Designing a nanobody against a Chloroflexota thioredoxin family protein

The surface this nanobody covers is made of three loop segments and the helices beside them, with exposed prolines and nonpolar side chains bordered by acidic residues. It belongs to a thioredoxin family protein from a Chloroflexota bacterium. All structures and binding outcomes here come from computation, not measurement.

Target sequence: MEQHMIELQILSTPDCPPCEIAMRIAQKLQGEFPDLSIEKIDMIEHPEVSVQYRIFSAPGVVINGKLEFVGAPKEKQLREKLRQIVTSAGA

Starting nanobody: EVQLVESGGGLVQPGGSLRLSCVGSGRFSDSDYHGWYRQAPGQEPEFLARIDSSGTTHYADSVKGRFTISRDLAKSTVYLQMDYLKPEDTAVYYCNAVFTRSGRLAWGQGTQVTVSS

A model of the two together, with the target as the first chain:
């Protein structure tokens, strides 16, 4: 049984170093956020996603359907965003 | 940096043809992919076609056989030839360019295509 309280999607392109950085940071934070689910979405294979979010740069970091970051976030920035989402869901 | 401008849209009768152009400025030939998309009012955006740097093309099933993407690198232009147009093809058509290693995407402002009797 999977839990999807926080769904994080990384909108990427092939061979994209900043996308790899964002992925590593999100995966590291899974240890602090057990309900964090991470998905990588390739915008070449799924081109509709780039228009849907009107993204001009990869990576795009979408959390629970909302584009929160464009470009690789710093670990502290992503941690704080995830904490805000957890707090809001508890309220 | 690449800036893109679409043209060639307009009003056409069902069964007609249009050729859209997407003219790029800057480092147009450095992109890894060029593509065409459309969006009709009240609908989600739809991918139509893309062409990569080697000239390999890919088409959405909805337009395969009717639409053809091509490019002229000397003119910094990507084309979408649209044949056998239907009222369902009415939309704003957008082109893009994708630079995969940097993760950058450039989009045009769109050109309106209206297919109506």
């Amino acid at each position: 049984m999977e839990q999807h309280m926080i769904e994080l999607q990384i909108l990427s392109t092939p061979d994209c170093p900043p996308c790899e950085i964002a992925m590593r940071i999100a995966q590291k934070l899974q240890g602090e956020f057990p309900d964090l689910s991470i998905e990588k979405i390739d915008m070449i294979e799924h081109p509709e996603v780039s228009v849907q979010y009107r993204i001009f740069s990869a990576p795009g970091v979408v959390i629970n359907g909302k584009l929160e970051f464009v470009g690789a976030p710093k670990e502290k920035q992503l941690r704080e965003k995830l904490r805000q989402i957890v707090t809001s869901a508890g309220a | 940096e690449v800036q893109l401008v679409e043209s060639g849209g307009g009003l056409v009768q069902p069964g007609g043809s249009l050729r859209l152009s997407c003219v790029g400025s800057g480092r147009f030939s450095d992109s890894d992919y060029h593509g065409w998309y459309r969006q009709a009012p009240g609908q989600e955006p739809e991918f139509l076609a893309r062409i990569d740097s080697s000239g390999t093309t890919h088409y959405a099933d909805s337009v395969k056989g009717r639409f053809t993407i091509s490019r002229d690198l000397a003119k910094s232009t990507v084309y979408l030839q649209m044949d056998y147009l239907k009222p369902e093809d009415t939309a704003v058509y957008y082109c893009n360019a994708v630079f995969t290693r940097s993760g950058r995407l450039a989009w045009g402002q769109g050109t309106q295509v209206t297919v109506s009797s």

Residues are numbered sequentially along each chain, without an antibody numbering scheme. At the start, the binder's Tyr33, Arg50 and Val98 gather around target Ile44. In the binder's CDR3 loop, Gly103 and Leu105 form backbone hydrogen bonds with target Ala58 and Phe56, respectively, while its framework covers target Pro47 and Val51. Every mutation is in the binder, and each variant is built from and compared with the reference, the best design so far.

1. Problem: What does Ser29→Thr + Val98→Tyr + Phe99→Leu + Gly103→Tyr do to the starting design? Solution: It is predicted to improve binding and becomes the reference. Tyr98 keeps valine's contact with target Ile44 and adds hydrogen bonds to target Thr13 and the Pro14 backbone. Tyr103 retains glycine's backbone bond and lies against target Cys16, Pro17 and Pro18. Positions 29 and 99 make no lasting contact, so the tyrosines probably supply the gain, although the binder also repositions and no mutation is tested alone.

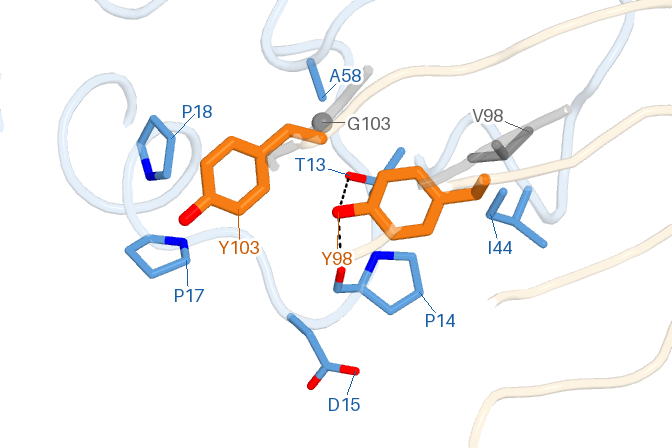
Gly103→Tyr and Val98→Tyr, with old side chains gray and new ones orange, beside target Thr13, Pro14, Pro17, Pro18 and Ile44 in blue. Here and below, any dashes link polar atoms that lie close in one sampled model; only those that persist from model to model count as bonds in the text.

2. Problem: How does Tyr98→Phe + Tyr103→His compare? Solution: This variant is predicted to bind far worse. It cannot be placed reliably on the target, so its contacts are unknown. Phenylalanine lacks the hydroxyl for bonding to target Thr13 and Pro14, and the smaller, more polar histidine may cover the target's prolines less well.

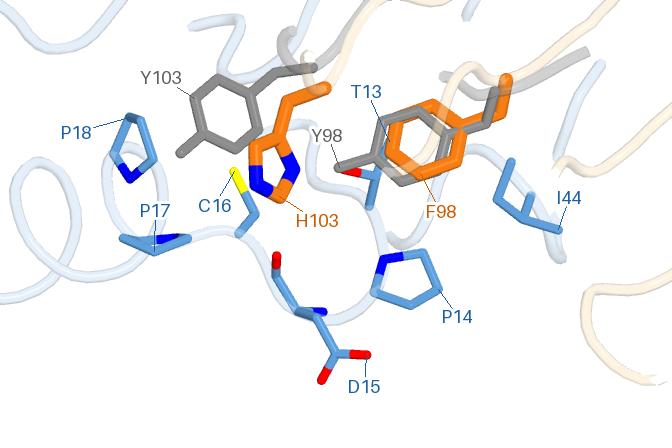
Tyr103→His and Tyr98→Phe with target Thr13, Pro14, Pro17 and Pro18.

3. Problem: What follows from Tyr98→Met + Arg104→Asn? Solution: The pair is predicted to impair binding severely, and no dependable complex emerges. Binder Arg104 only grazes target Phe56 and Ser57 in the reference, so losing the ring and hydrogen bonds of Tyr98 is the likelier cause.

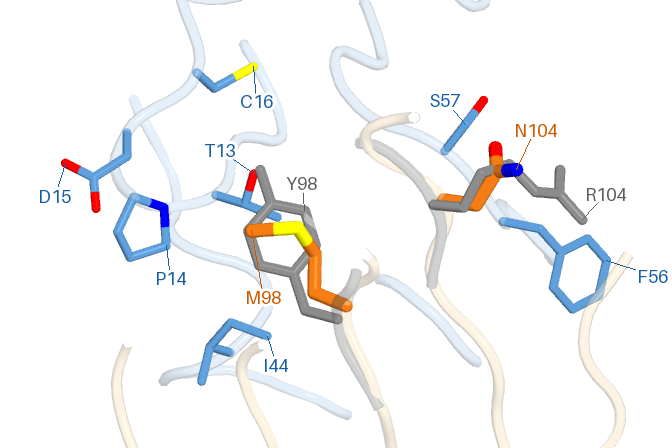
Tyr98→Met and Arg104→Asn with target Thr13, Ile44, Phe56 and Ser57.

4. Problem: How does Ser53→Tyr + Arg104→Met fare? Solution: It is inferior by the score. In CDR2, Ser53 brushes target Asp15, whereas tyrosine finds no stable partner. Met104 skims target Phe56 and Ser57 much as arginine does. These small contact differences do not clearly explain the decline.

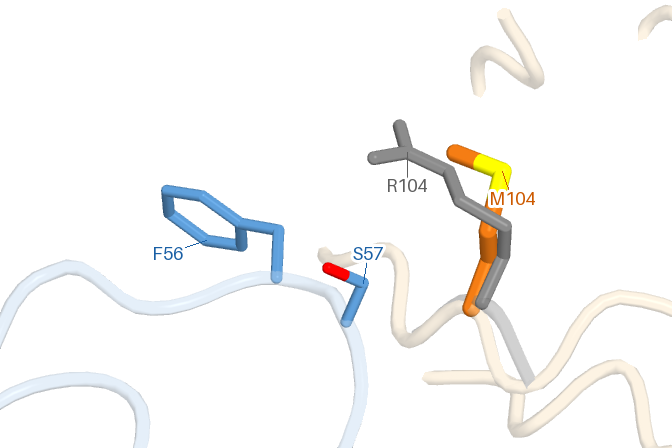
Arg104→Met beside target Phe56 and Ser57.

5. Problem: What is the effect of Tyr98→Leu + Leu105→Phe? Solution: Predicted binding is worse. Leu98 still touches target Thr13 and Ile44 but cannot make tyrosine's hydrogen bonds, and binder Tyr33 loses its bond to target Asp15. Phe105 keeps leucine's contacts and adds target Thr13, which apparently does not make up for the missing polar interactions.

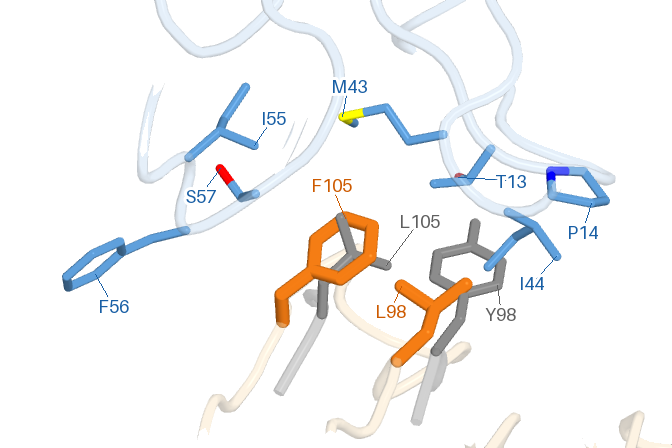
Leu105→Phe and Tyr98→Leu with target Thr13, Met43, Ile44 and Phe56.

6. Problem: Where does Tyr33→Trp + Arg50→Leu + Arg104→Tyr + Leu105→Phe stand? Solution: By the score it is far inferior, and its placement is uncertain. Leucine cannot reproduce the salt bridge from binder Arg50 to target Glu45, and tryptophan may not fit where Tyr33 meets target Pro14 and Asp15. Any of the four mutations could contribute.

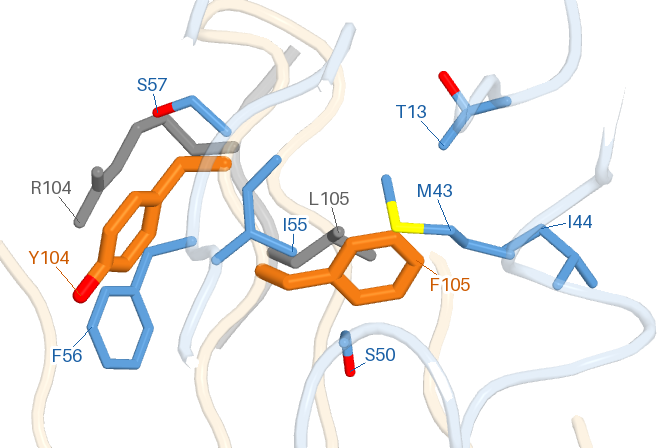
Leu105→Phe and Arg104→Tyr with target Met43, Phe56 and Ser57.

7. Problem: What happens with Tyr103→His + Leu105→Tyr? Solution: The variant is predicted to bind much worse, with no trustworthy arrangement to inspect. Histidine may give up coverage of target Pro17 and Pro18, while tyrosine brings bulk and a hydroxyl to where Leu105 meets the target's nonpolar Met43 and Phe56.

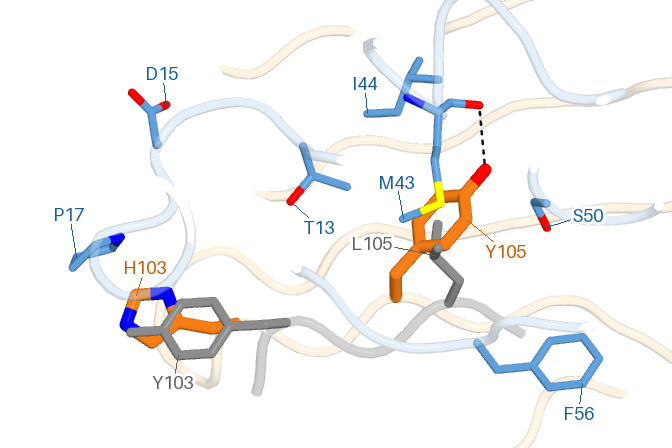
Leu105→Tyr and Tyr103→His with target Pro17, Met43 and Phe56.

8. Problem: How does Asp30→Ser + Tyr98→Phe + Tyr103→Ser + Leu105→Ile perform? Solution: Together these are predicted to impair binding greatly, leaving the interface unresolved. Binder Asp30 has no regular partner to lose. Removing both the hydroxyl at 98 and the ring at 103 is a plausible cause, and the effect of Ile105 cannot be separated out.

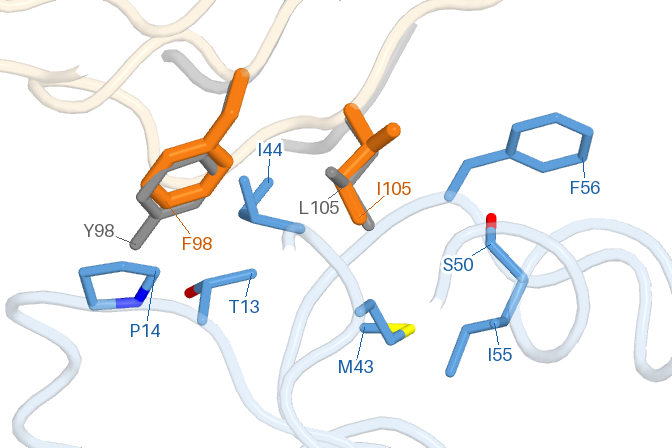
Leu105→Ile and Tyr98→Phe with target Thr13, Met43, Ile44 and Phe56.

9. Problem: What comes of Tyr103→Phe + Leu105→Val? Solution: The result is inferior by the score. Both backbone bonds survive, and Phe103 still covers target Pro17 and Pro18, though no longer Cys16. Val105 loses leucine's contacts with target Met43 and Phe56, and binder Trp107 also leaves Phe56. Valine seems too short for this hydrophobic patch.

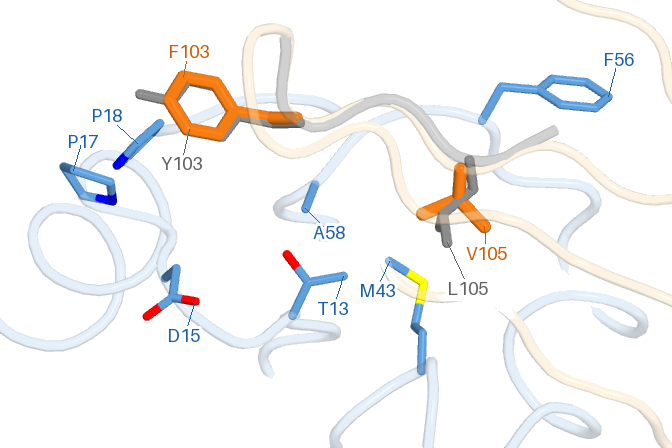
Tyr103→Phe and Leu105→Val with target Pro17, Pro18, Met43 and Phe56.

10. Problem: How does His58→Lys + Leu105→Ile compare? Solution: It is predicted to bind better, and both mutations are carried forward. Where histidine has no consistent contact, Lys58 forms a salt bridge with target Glu45. Ile105 preserves leucine's interactions and also reaches target Thr13, while binder Tyr103 settles against target Ala58. Charge pairing, a closer nonpolar fit or both may be responsible.

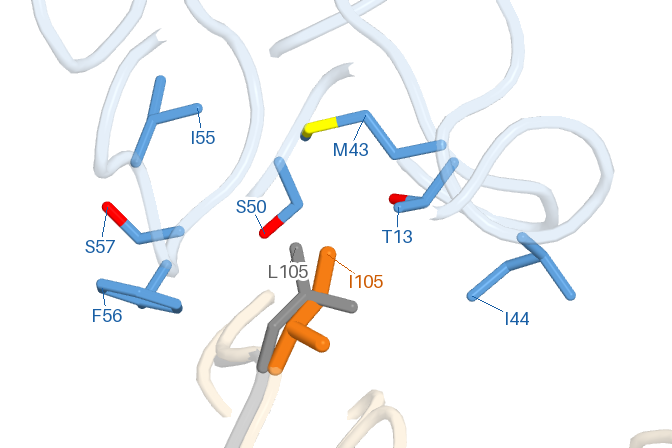
Leu105→Ile among target Thr13, Met43 and Phe56.

11. Problem: What does Arg104→His + Ile105→Leu do? Solution: It is predicted to impair binding. His104 replaces a glancing contact with a hydrogen bond to the backbone of target Phe56, Leu105 has the same partners as isoleucine, and binder Tyr37 gains contact with target Ile44. The contacts do not account for this outcome.

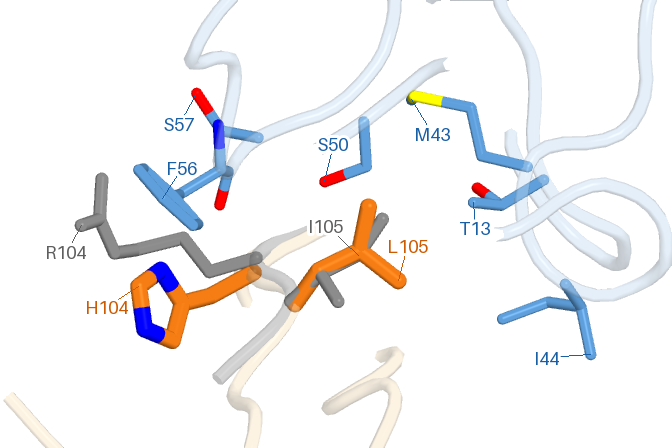
Ile105→Leu and Arg104→His with target Thr13, Met43, Phe56 and Ser57.

12. Problem: What is the result of Ser53→Leu + Lys58→Leu? Solution: Much worse binding is predicted. In the current reference, Ser53 hydrogen-bonds to target Asp15 and Lys58 pairs with target Glu45. Leu53 finds no partner, and Leu58 only brushes target Pro47. The binder moves, and its Tyr33 loses target Pro14 and Asp15, suggesting that polar links to the acidic residues help hold its orientation.

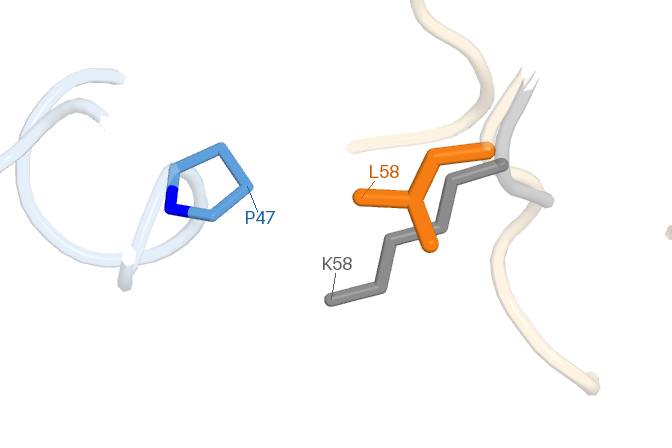
Lys58→Leu near target Pro47, with the old binder superimposed on the new pose.

13. Problem: How does Arg50→Ile + Tyr98→Trp + Tyr103→Ala + Arg104→Tyr fare? Solution: This variant is far inferior by the score. In an altered orientation, Trp98 reaches target Met43, Pro47 and Ser50 but makes none of tyrosine's hydrogen bonds. Ala103 gains a backbone bond to target Ser57 yet uncovers target Cys16, Pro17 and Pro18. Ile50 forfeits the salt bridge, and Tyr104 hardly engages. The new contacts seem a poor exchange for those lost.

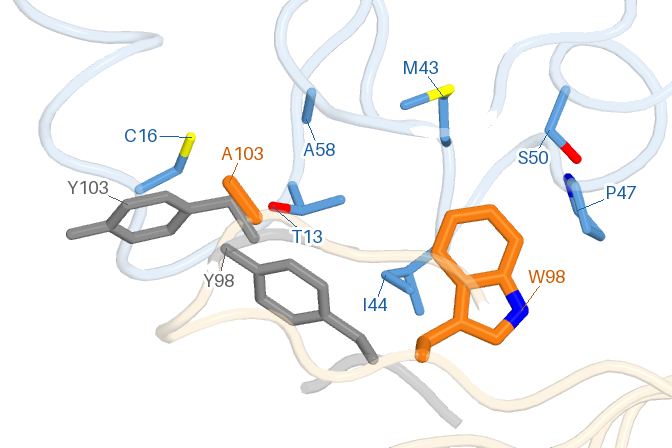
Tyr98→Trp and Tyr103→Ala with target Thr13, Met43, Ile44 and Ala58.

14. Problem: What follows from Gly55→Arg + Asn96→Phe? Solution: The pair is predicted to improve binding greatly, giving a new reference. Unlike asparagine, Phe96 rests against target Ile44. The binder's Tyr37 and Phe47 also close on that side chain as its Arg50 withdraws. Position 55 has no persistent contact before or after, so an aromatic enclosure for the isoleucine is the likelier explanation, though Arg55 may contribute.

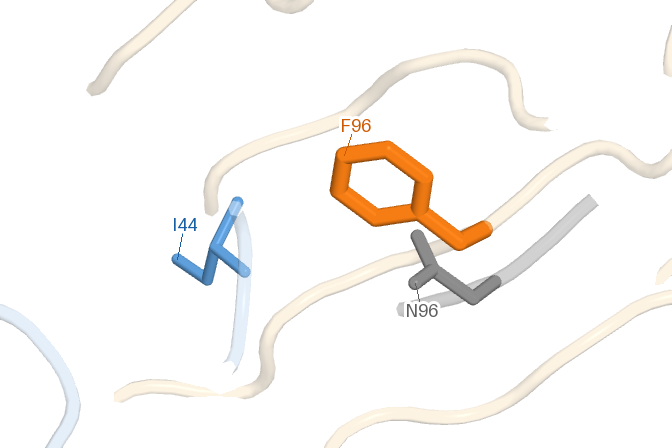
Asn96→Phe beside target Ile44.

15. Problem: Where does Tyr98→Val + Tyr103→Phe stand? Solution: It is predicted to bind far worse. Val98 touches target Thr13 and Ile44 but loses target Pro14 and both hydrogen bonds. Phe103 keeps most of tyrosine's interactions, losing only the packing against target Ala58. This points toward position 98, without isolating it.

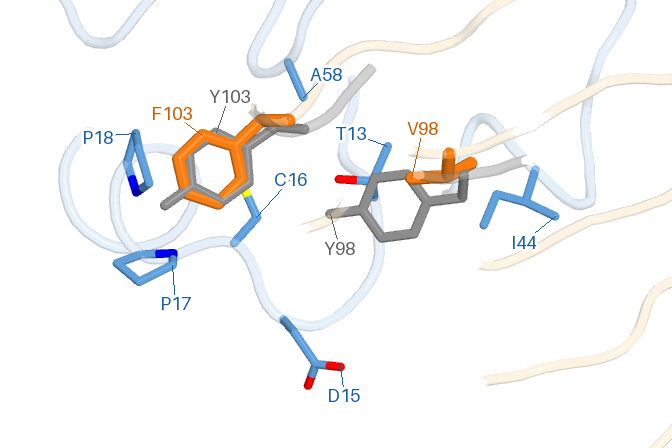
Tyr103→Phe and Tyr98→Val with target Thr13, Pro17, Pro18 and Ile44.

16. Problem: What is the effect of Phe96→Asn + Tyr103→Ser? Solution: By the score, the variant is greatly inferior. Asn96 lets go of target Ile44. Ser103 bonds through its backbone to target Ser57 and Ala58 but no longer reaches target Cys16, Pro17 or Pro18, and binder Tyr33 loses its bond to target Asp15. An extra backbone bond apparently cannot replace two well-seated rings.

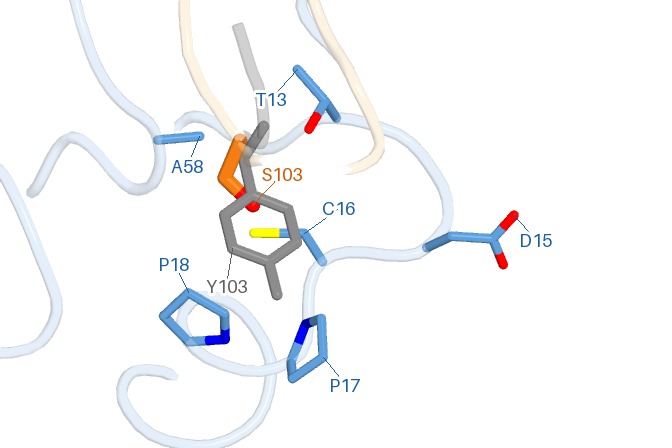
Tyr103→Ser with target Cys16, Pro17, Pro18 and Ala58.

17. Problem: What does Tyr98→Phe + Tyr103→His do to the present reference? Solution: As in variant 2, it is predicted to impair binding severely, and no credible complex results. The mutations adopted since then seem unable to offset changing the two tyrosines that span the target from Thr13 to Pro18.

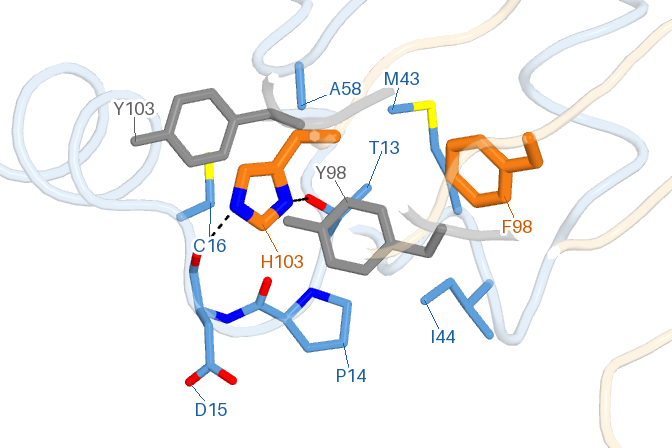
Tyr103→His and Tyr98→Phe with target Thr13, Pro14, Cys16 and Ala58.

18. Problem: How does Arg50→Asn + Lys58→Asn + Tyr98→Ser + Ile105→Met perform? Solution: Predicted binding is far worse, and the model is too uncertain to show contacts. Neutral asparagines cannot keep the two salt bridges to target Glu45, serine lacks tyrosine's reach, and flexible methionine may fit less snugly beside target Met43. Their separate effects are unknown.

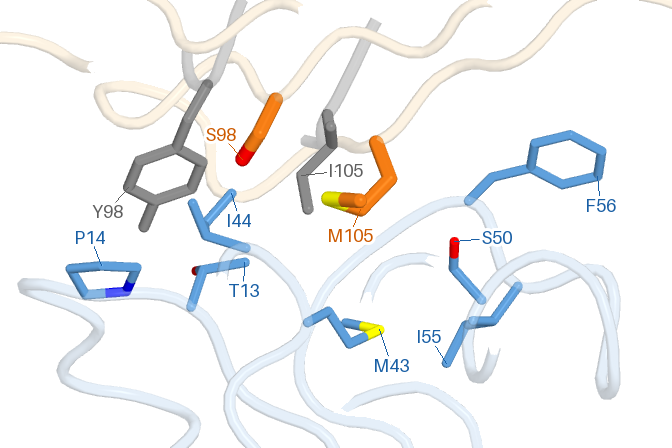
Ile105→Met and Tyr98→Ser with target Thr13, Met43, Ile44 and Phe56.

19. Problem: What happens with Arg50→Asn + Lys58→Thr + Tyr98→Asn + Arg104→Ser? Solution: It is far inferior by the score and cannot be positioned with confidence. Both positive partners of target Glu45 disappear, along with the ring against target Ile44 and the arginine now resting on target Ser57. These losses probably add up.

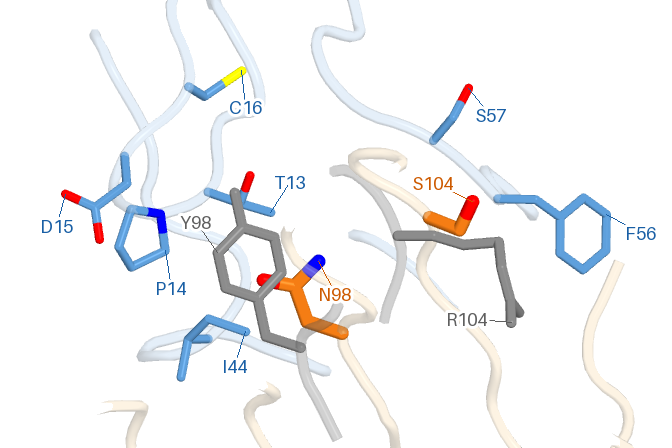
Tyr98→Asn and Arg104→Ser with target Thr13, Pro14, Ile44 and Ser57.

The best design overall is variant 14, which carries Ser29→Thr + Gly55→Arg + His58→Lys + Asn96→Phe + Val98→Tyr + Phe99→Leu + Gly103→Tyr + Leu105→Ile. It is predicted to bind far better than the start, and its interface is modelled with confidence.

Final sequence: EVQLVESGGGLVQPGGSLRLSCVGSGRFTDSDYHGWYRQAPGQEPEFLARIDSSRTTKYADSVKGRFTISRDLAKSTVYLQMDYLKPEDTAVYYCFAYLTRSYRIAWGQGTQVTVSS

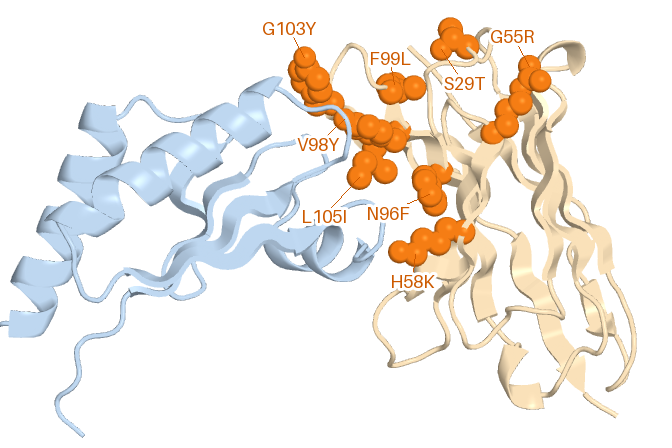
The whole final complex, with the target pale blue, the binder pale orange and side chains that differ from the start as orange spheres.

Against this target, the predictions favor tyrosines at binder positions 98 and 103. The first combines a ring against target Ile44 with hydrogen bonds to target Thr13 and Pro14, and the second covers target Cys16, Pro17 and Pro18. They also favor surrounding target Ile44 with aromatics, here the binder's Tyr33, Tyr37, Phe47 and Phe96. The acidic border appears to suit polar partners: binder Arg50 and Lys58 for target Glu45, and binder Tyr33 for target Asp15.

At binder position 105, the favored design has a medium-sized aliphatic residue, isoleucine, beside target Met43. Backbone bonds from positions 103 and 105 tie CDR3 to target Ala58 and Phe56, while binder Trp107 covers target Pro47, Val51 and Phe56.

The predictions argue against replacing either CDR3 tyrosine, even with another aromatic, neutralizing the partners of target Glu45, shortening position 105 or putting a bulky residue at 53. Because every variant combines mutations, each of these preferences remains an inference.